Q: What chemical problem does this site pose for an antibody?

A: The target is a PqqD family peptide modification chaperone from Candidatus Aenigmatarchaeota archaeon. Its largely helical site mixes nonpolar side chains with acidic and basic ones, so a binder must cover greasy surface without stranding charges away from water. All structures and binding outcomes here are predictions, with no measurements behind them.

Q: The target sequence is: MLENKKPLLAKNLKIIEYVGILYATFDGERIWEIDRGTYAVMRMCDGKKTVKEIAKEIAEKIDSTVEDVLPTLERILTDLEKHKFITFL

The starting antibody Fv, numbered sequentially along each chain, is: VH: EVQLVESGGGLVQPGGSLRLSCAASGFTFSSAEMHWVRQAPGKGLEWVAGINVGDGNTYYADSVKGRFTISADTSKNTAYLQMNSLRAEDTAVYYCARAATVENLQLAYWGQGTLVTVSS VL: DIQMTQSPSSLSASVGDRVTITCRASQDVDIRLAWYQQKPGKAPKLLISWVIFPRSGVPSRFSGSGSGTDFTLTISSLQPEDFATYYCQQDYGLPLTFGQGTKVEIK

A model of the two together, with the target as the first chain:
Amino acid sequence: MLENKKPLLAKNLKIIEYVGILYATFDGERIWEIDRGTYAVMRMCDGKKTVKEIAKEIAEKIDSTVEDVLPTLERILTDLEKHKFITFL
Amino acid sequence: EVQLVESGGGLVQPGGSLRLSCAASGFTFSSAEMHWVRQAPGKGLEWVAGINVGDGNTYYADSVKGRFTISADTSKNTAYLQMNSLRAEDTAVYYCARAATVENLQLAYWGQGTLVTVSS
Amino acid sequence: DIQMTQSPSSLSASVGDRVTITCRASQDVDIRLAWYQQKPGKAPKLLISWVIFPRSGVPSRFSGSGSGTDFTLTISSLQPEDFATYYCQQDYGLPLTFGQGTKVEIK
């Protein structure tokens, strides 16, 4: 169950802001644009919180539910893992 | 179930006054952030005023400062908008809304609105 | 004050079309961007909070994205019930401000 895993942001990933746009890169040569919602999720990936716990924190802040937040959150985390921006512990 | 019901709208002459009420239920009113948003006929949404019911802090759009007063009565679970010195440009449907949280002011719940017409 | 500018102001599209609505803030609003749907004669309904998170009961065809000043709402396959006016709103600062709206008409 993905919701029980603990996502951890890659230590060597750099986040660069240029002219209001956020970019992720490991080496400065390949860069990926990231949106602000995805960046907020990345900052919560500390290797200590489960995906479900992250979803609960987001839901509480926007007056929503874990059930409504979780599908979007899991999609984002799956994409981040494919790019090696996070790992699941 | 969250419910917000506005009342008090009507026809008023320029320079007149009205008080709008927003009766709230289905949530803890005493800790809520309540807002008024208006929409002139055929136009977009304009934020008017807000109140943090818990600490009593109030906020106003520049277009209504000095003329409108937002307040809340926790014993009645009701927010109010006192509108004085009304002008033709204040003609709108007035919506009561509750923010998602006191720190996140997305307007998660809305009433159905009450019409205020300011005309000679 | 933070101005929110939507584009286009209106559009017509067929059922099944992909529709994109854009919203530009006059300054960086971080993740403090919401989308509303308003049907004629009804109050607005909050669709999406914090750029990307849909509210309860919002169909999966609605999605949001964006960064800083430039945001989009996408309807991946337009349905007849999506006839409405859509508004963006920032809550980064007071006064709260809305875009001027985008009216979506179904052909």

The opening variant is heavy-chain Asn104Arg/Tyr109Phe with light-chain Ser56Lys. The original residues hydrogen-bond to the target's Lys61 backbone, Asp63 and Asp68, respectively. Is it a predicted stronger binder, a weaker binder, or unchanged?

A: A much weaker binder in the prediction, with no reliable placement on the target. Phenylalanine lacks tyrosine's hydroxyl, and both new basic side chains are much longer than those they replace. Disrupted hydrogen bonds are plausible, but no single replacement can be blamed.

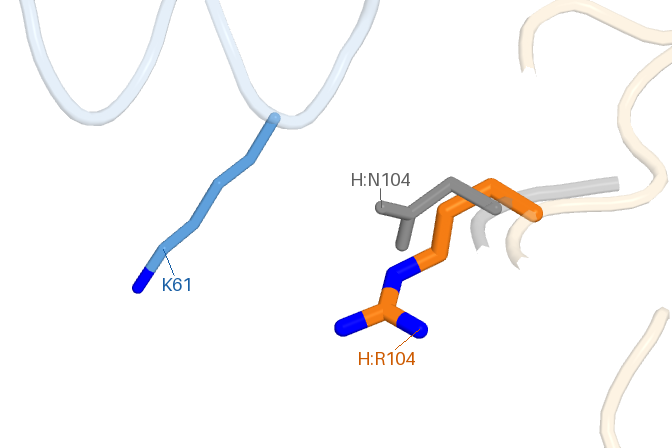
Heavy-chain Asn104Arg is shown with the old side chain gray, the new one orange and target Lys61 blue. Here and below, any dashes link polar atoms that lie close in one sampled model; a bond that most other predictions lack is treated as absent in the text.

Q: Heavy-chain Thr101 grazes target Glu60, Lys61 and Asp63, while light-chain Ile31 rests against target Arg36 and Ala40. Might heavy-chain Thr101Trp with light-chain Ile31Asp be expected to bind more poorly?

A: Yes, far poorer binding is expected, so the starting design remains the running best. No dependable complex emerges. Tryptophan may crowd the heavy-chain loop, or aspartate may put a charge where nonpolar contact is needed.

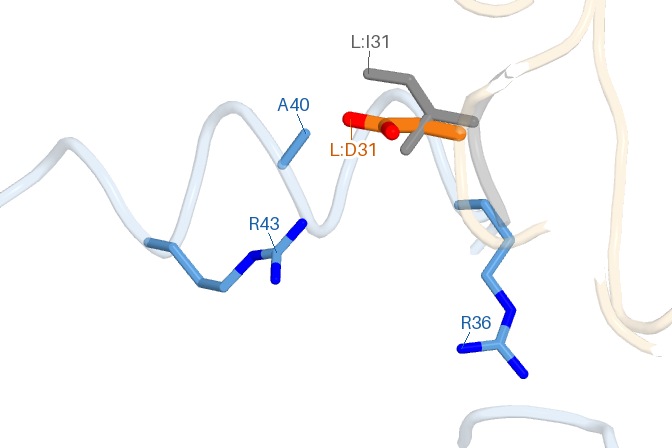
Light-chain Ile31Asp appears beside target Arg36, Ala40 and Arg43.

Q: What is the predicted outcome of light-chain Ile31Met alone, at that same contact with target Arg36 and Ala40?

A: An improvement, and it becomes the running best. Methionine keeps the Ala40 contact and gives up Arg36. Elsewhere, heavy-chain Thr101 settles against target Lys61, and light-chain Phe53 reaches target Val41. A flexible, unbranched nonpolar side chain may let the whole interface seat better.

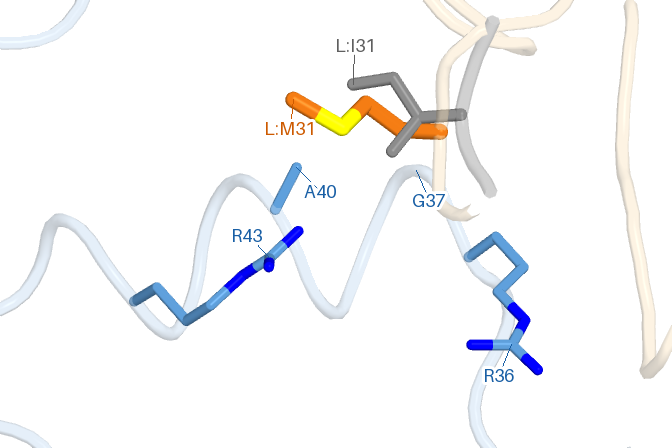
Light-chain Ile31Met is drawn with target Arg36, Gly37, Ala40 and Arg43.

Q: Light-chain Ser49, a framework residue, lies against target Ile62. Is Ser49Asp expected to keep, gain or lose binding?

A: It is expected to lose a great deal, and its position on the target becomes uncertain. The likely cost is stripping water from a carboxylate beside a hydrocarbon side chain that cannot compensate for it.

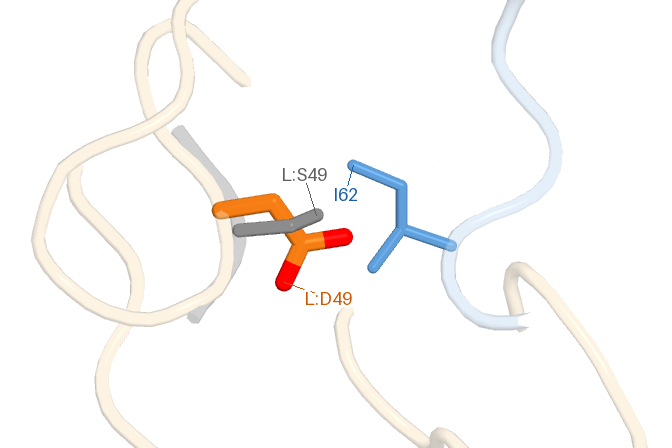
Light-chain Ser49Asp is shown next to target Ile62.

Q: Light-chain Met31 touches target Ala40, and light-chain Ile52 touches target Gly37 and Ile76. Were the binder to carry Met31Trp/Ile52Ser, how would it fare against the running best?

A: Better, by prediction, and both replacements carry forward. Trp31 spreads across target Tyr39, Ala40 and Arg43, while Ser52 only skims the surface. Light-chain Val51 gains contact with target Arg36 and Gly37, and heavy-chain Tyr109 adds packing against target Asp63. Light-chain Asp30 loses a salt bridge to target Arg43, and light-chain Ser67 loses packing against target Glu33. The broad indole probably covers the helix well, and serine may let its neighbour approach, but their contributions cannot be separated.

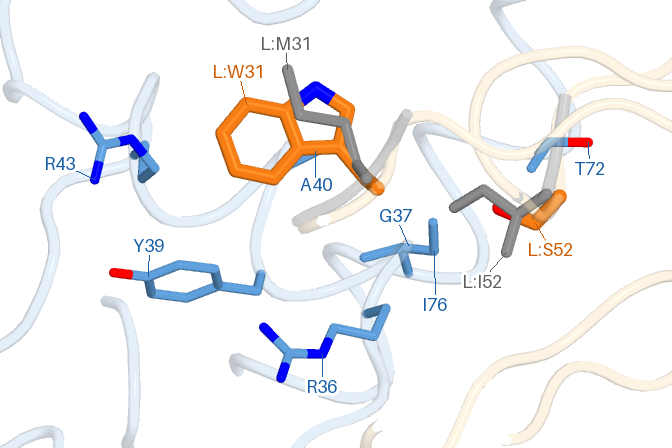
Light-chain Met31Trp/Ile52Ser appears with target residues including Gly37, Tyr39, Ala40, Arg43 and Ile76.

Q: Identify the predicted impact on binding strength of light-chain Ser49Pro, again at the contact with target Ile62.

A: Predicted binding strength decreases, so serine stays. Proline still meets Ile62, but heavy-chain Thr101 loses a hydrogen bond to the target's Lys61 backbone. Proline restricts the backbone and lacks an amide hydrogen, which might shift how the two antibody chains meet the target.

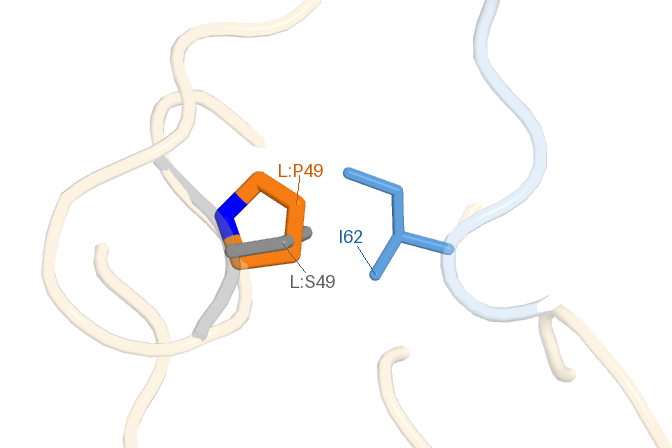
Light-chain Ser49Pro is drawn beside target Ile62.

Q: Heavy-chain Ala100 touches target Ile62, and heavy-chain Tyr109 hydrogen-bonds to and leans on target Asp63. Light-chain Phe53 nestles among target Val41, Ile58, Val69, Thr72 and Leu73. Where does heavy-chain Ala100Leu/Tyr109Leu with light-chain Phe53Trp belong: stronger, weaker or unchanged?

A: Far weaker, as computed, with no trustworthy bound arrangement. Leucine cannot supply tyrosine's side-chain hydrogen bond, and the other replacements add bulk where contact is already close. Any of these could be responsible.

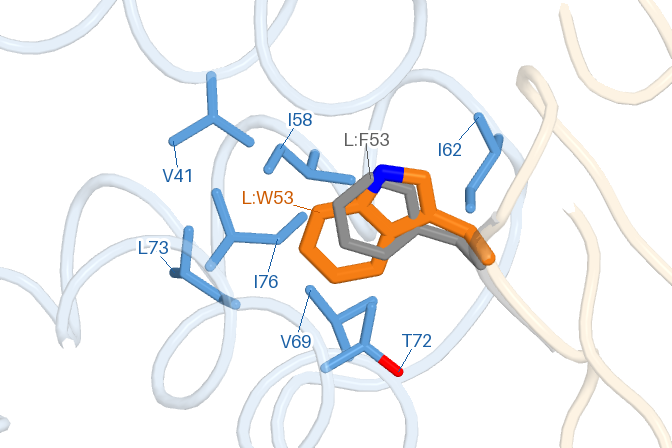
Light-chain Phe53Trp is overlaid on the earlier design's pose among target Val41, Ile58, Val69, Thr72 and Leu73.

Q: Light-chain Val51 sits against target Arg36 and Gly37. Might Val51Ile be expected to bind more poorly?

A: Yes, much poorer binding is expected. Isoleucine only brushes Gly37. Light-chain Trp31 loses target Tyr39, and heavy-chain Thr101 loses both its hydrogen bond and its packing with target Lys61. Glycine allows a very close approach to a helix, so even one extra carbon here may push the binder out of register.

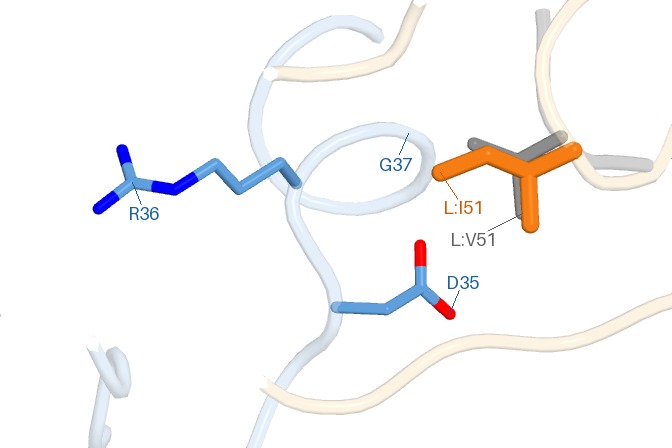
Light-chain Val51Ile is shown with target Asp35, Arg36 and Gly37.

Q: Heavy-chain Gln106 makes only glancing contact with target Ile62. What is the computed outcome of Gln106Arg?

A: A large reduction, with no well-defined complex to inspect. A long, charged side chain may be hard to accommodate beside nonpolar Ile62, even with the target's acidic Asp63 nearby.

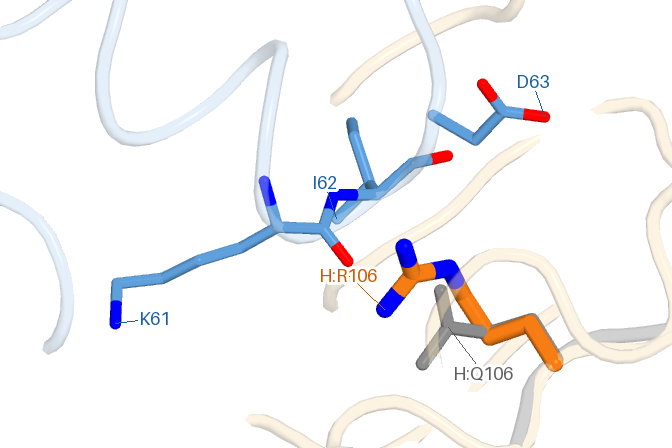
Heavy-chain Gln106Arg is superimposed on the earlier design's pose near target Lys61, Ile62 and Asp63.

Q: Back at the valine against target Arg36 and Gly37, should light-chain Val51Phe keep, gain or lose binding?

A: It is predicted to lose heavily, and its contacts cannot be assigned reliably. Together with the isoleucine result, this suggests that there is little room beyond valine, however nonpolar the larger side chain is.

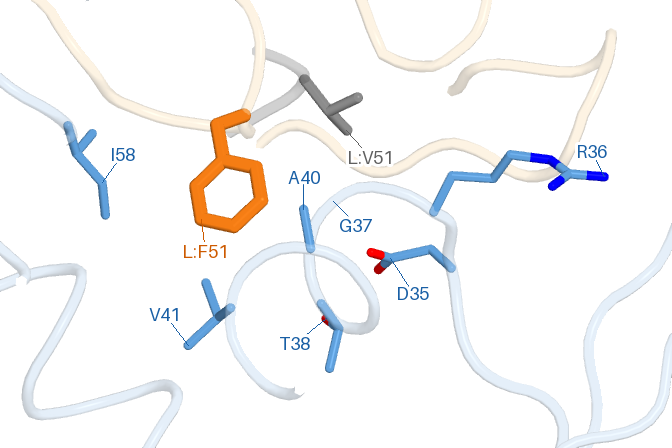
Light-chain Val51Phe appears with target residues including Arg36, Gly37, Ala40 and Val41.

Q: Heavy-chain Asn104 touches target Lys61 and hydrogen-bonds to its backbone. Light-chain Asp30 forms a salt bridge with target Arg36, and light-chain Ser56 hydrogen-bonds to target Asp68. How would heavy-chain Asn104Leu with light-chain Asp30Phe/Ser56Asp fare?

A: Far worse than the running best in the prediction, without a credible docking. Leucine and phenylalanine cannot make the old polar contacts, and the new aspartate could repel Asp68. Which change matters most is unresolved.

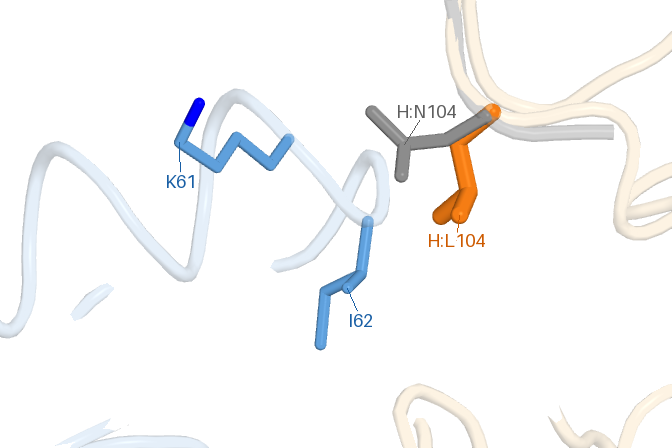
Heavy-chain Asn104Leu is drawn beside target Lys61 and Ile62.

Q: Identify the expected impact of light-chain Phe53Ser alone, replacing the ring among target Val41, Ile58, Val69, Thr72 and Leu73.

A: Expected binding strength falls sharply, and no convincing bound structure remains. Small, polar serine presumably leaves this mostly hydrophobic patch unfilled. Because this replacement comes alone, it points directly to the importance of Phe53.

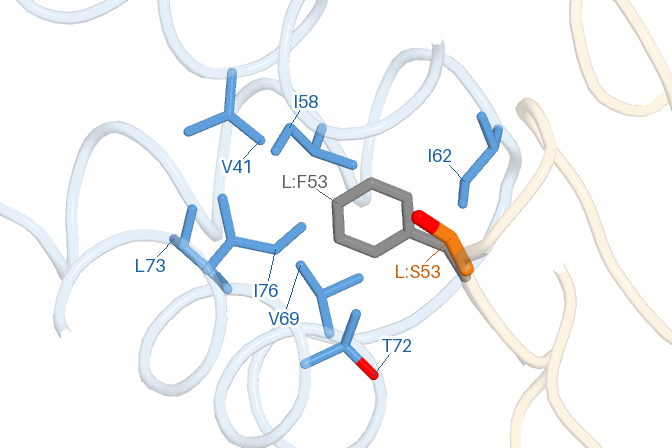
Light-chain Phe53Ser is laid onto the earlier design's pose among target Val41, Ile58, Val69, Thr72 and Leu73.

Q: In the heavy chain, Ala32 has no persistent target contact, Thr101 touches target Lys61 and hydrogen-bonds to its backbone, and Gln106 grazes target Ile62. Is Ala32Ser/Thr101Asn/Gln106Ile stronger, weaker or unchanged?

A: It is a stronger predicted binder and becomes the running best. Ile106 rests on target Ile62, Asn101 hydrogen-bonds to the target's Glu60 backbone, and Ser32 still makes no lasting contact. Target Asp63 gains packing from heavy-chain Ala108 and a salt bridge from light-chain Arg55. Heavy-chain Asn104 and light-chain Arg55 lose their hydrogen bonds to the backbones of target Lys61 and Ile62, respectively. Matching isoleucine with isoleucine is a plausible benefit, but no replacement is isolated, and the contacts suggest no role for Ser32.

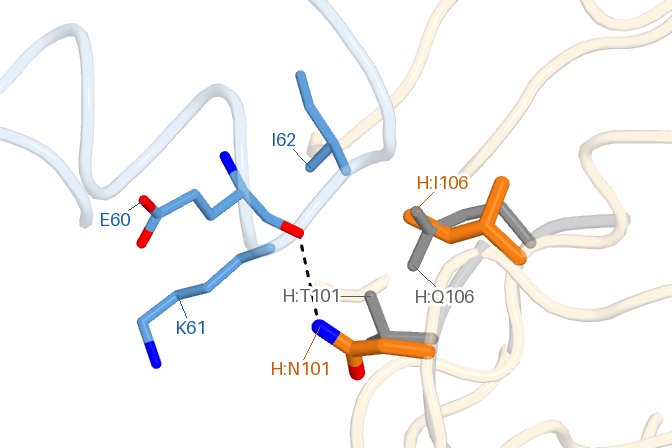
Heavy-chain Thr101Asn/Gln106Ile is shown with target Glu60, Lys61 and Ile62.

Q: In the light chain, Asp30 pairs with target Arg36, Ser49 meets target Ile62, and Phe53 covers its hydrophobic patch, now including Ile62. Is Asp30Asn/Ser49Arg/Phe53Ile expected to keep, gain or lose binding?

A: A large loss is expected, with the bound geometry left in doubt. The variant removes a salt-bridging charge, puts a bulky cation beside Ile62 and trades a flat ring for a smaller, branched group. The latter two changes echo earlier losses at those positions, though each one's share is unknown.

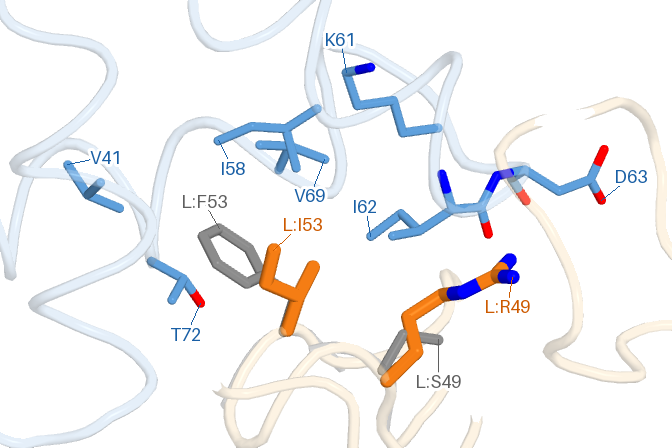
Light-chain Ser49Arg/Phe53Ile is overlaid on the earlier design's pose near target Val41, Ile58, Ile62 and Val69.

Q: Light-chain Val51 contacts target Arg36 and Gly37, while light-chain Pro54 scarcely reaches target Asp68 and Thr72. How would Val51Ile/Pro54Phe fare relative to the running best?

A: Far worse, as modelled, with no secure placement, so neither replacement is kept. Val51Ile is already unfavorable alone and may be explanation enough. Removing proline could also loosen the loop, but this variant cannot establish that.

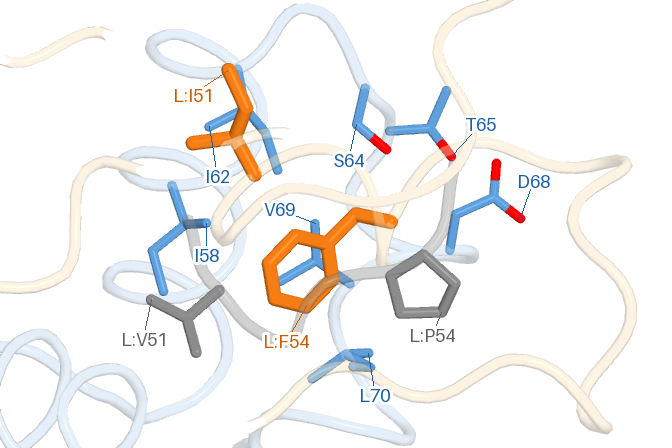
Light-chain Val51Ile/Pro54Phe is superimposed on the earlier design's pose with target Ile58, Ile62, Asp68 and Val69.

Q: Which design is best overall?

A: The one carrying heavy-chain Ala32Ser/Thr101Asn/Gln106Ile and light-chain Ile31Trp/Ile52Ser. It is predicted to bind far better than the start, and its interface is modelled with confidence.

Its sequence is: VH: EVQLVESGGGLVQPGGSLRLSCAASGFTFSSSEMHWVRQAPGKGLEWVAGINVGDGNTYYADSVKGRFTISADTSKNTAYLQMNSLRAEDTAVYYCARAANVENLILAYWGQGTLVTVSS VL: DIQMTQSPSSLSASVGDRVTITCRASQDVDWRLAWYQQKPGKAPKLLISWVSFPRSGVPSRFSGSGSGTDFTLTISSLQPEDFATYYCQQDYGLPLTFGQGTKVEIK

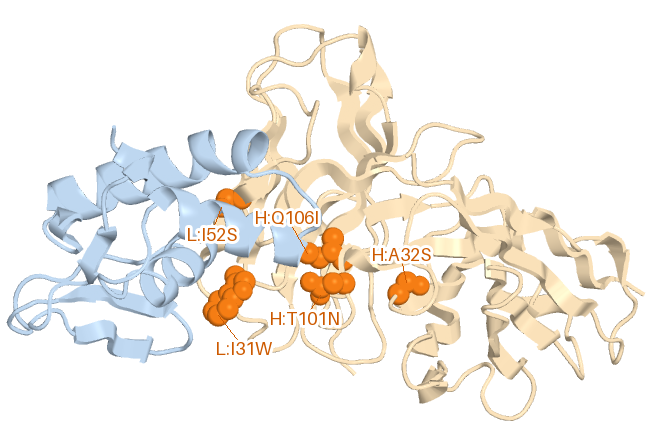
The whole final complex shows the target in pale blue and the binder in pale orange, with side chains that differ from the start as orange spheres.

Q: What does this target want from a binder?

A: The predictions favor closely fitted nonpolar contacts. In the light chain, that means phenylalanine at 53 in the patch around target Val41, Ile58 and Leu73, nothing larger than valine at 51 against target Gly37, and methionine or tryptophan at 31 over target Ala40, the tryptophan accompanied by serine at 52. Target Ile62 is surrounded by uncharged residues: light-chain Ser49 and Trp50, and heavy-chain Ala100 and Ile106.

The favored design also supplies polar partners, although these are not tested singly. Heavy-chain Arg98 and Tyr109 and light-chain Arg55 engage target Asp63, while light-chain Asp28 and Asp30 pair with target Arg36. Light-chain Ser56 hydrogen-bonds to target Asp68, and heavy-chain Asn101 to the target's Glu60 backbone.

The clearest things to avoid, according to the predictions, are a new charge beside target Ile62, proline at light-chain 49, extra bulk at light-chain 51 and a small polar residue at light-chain 53.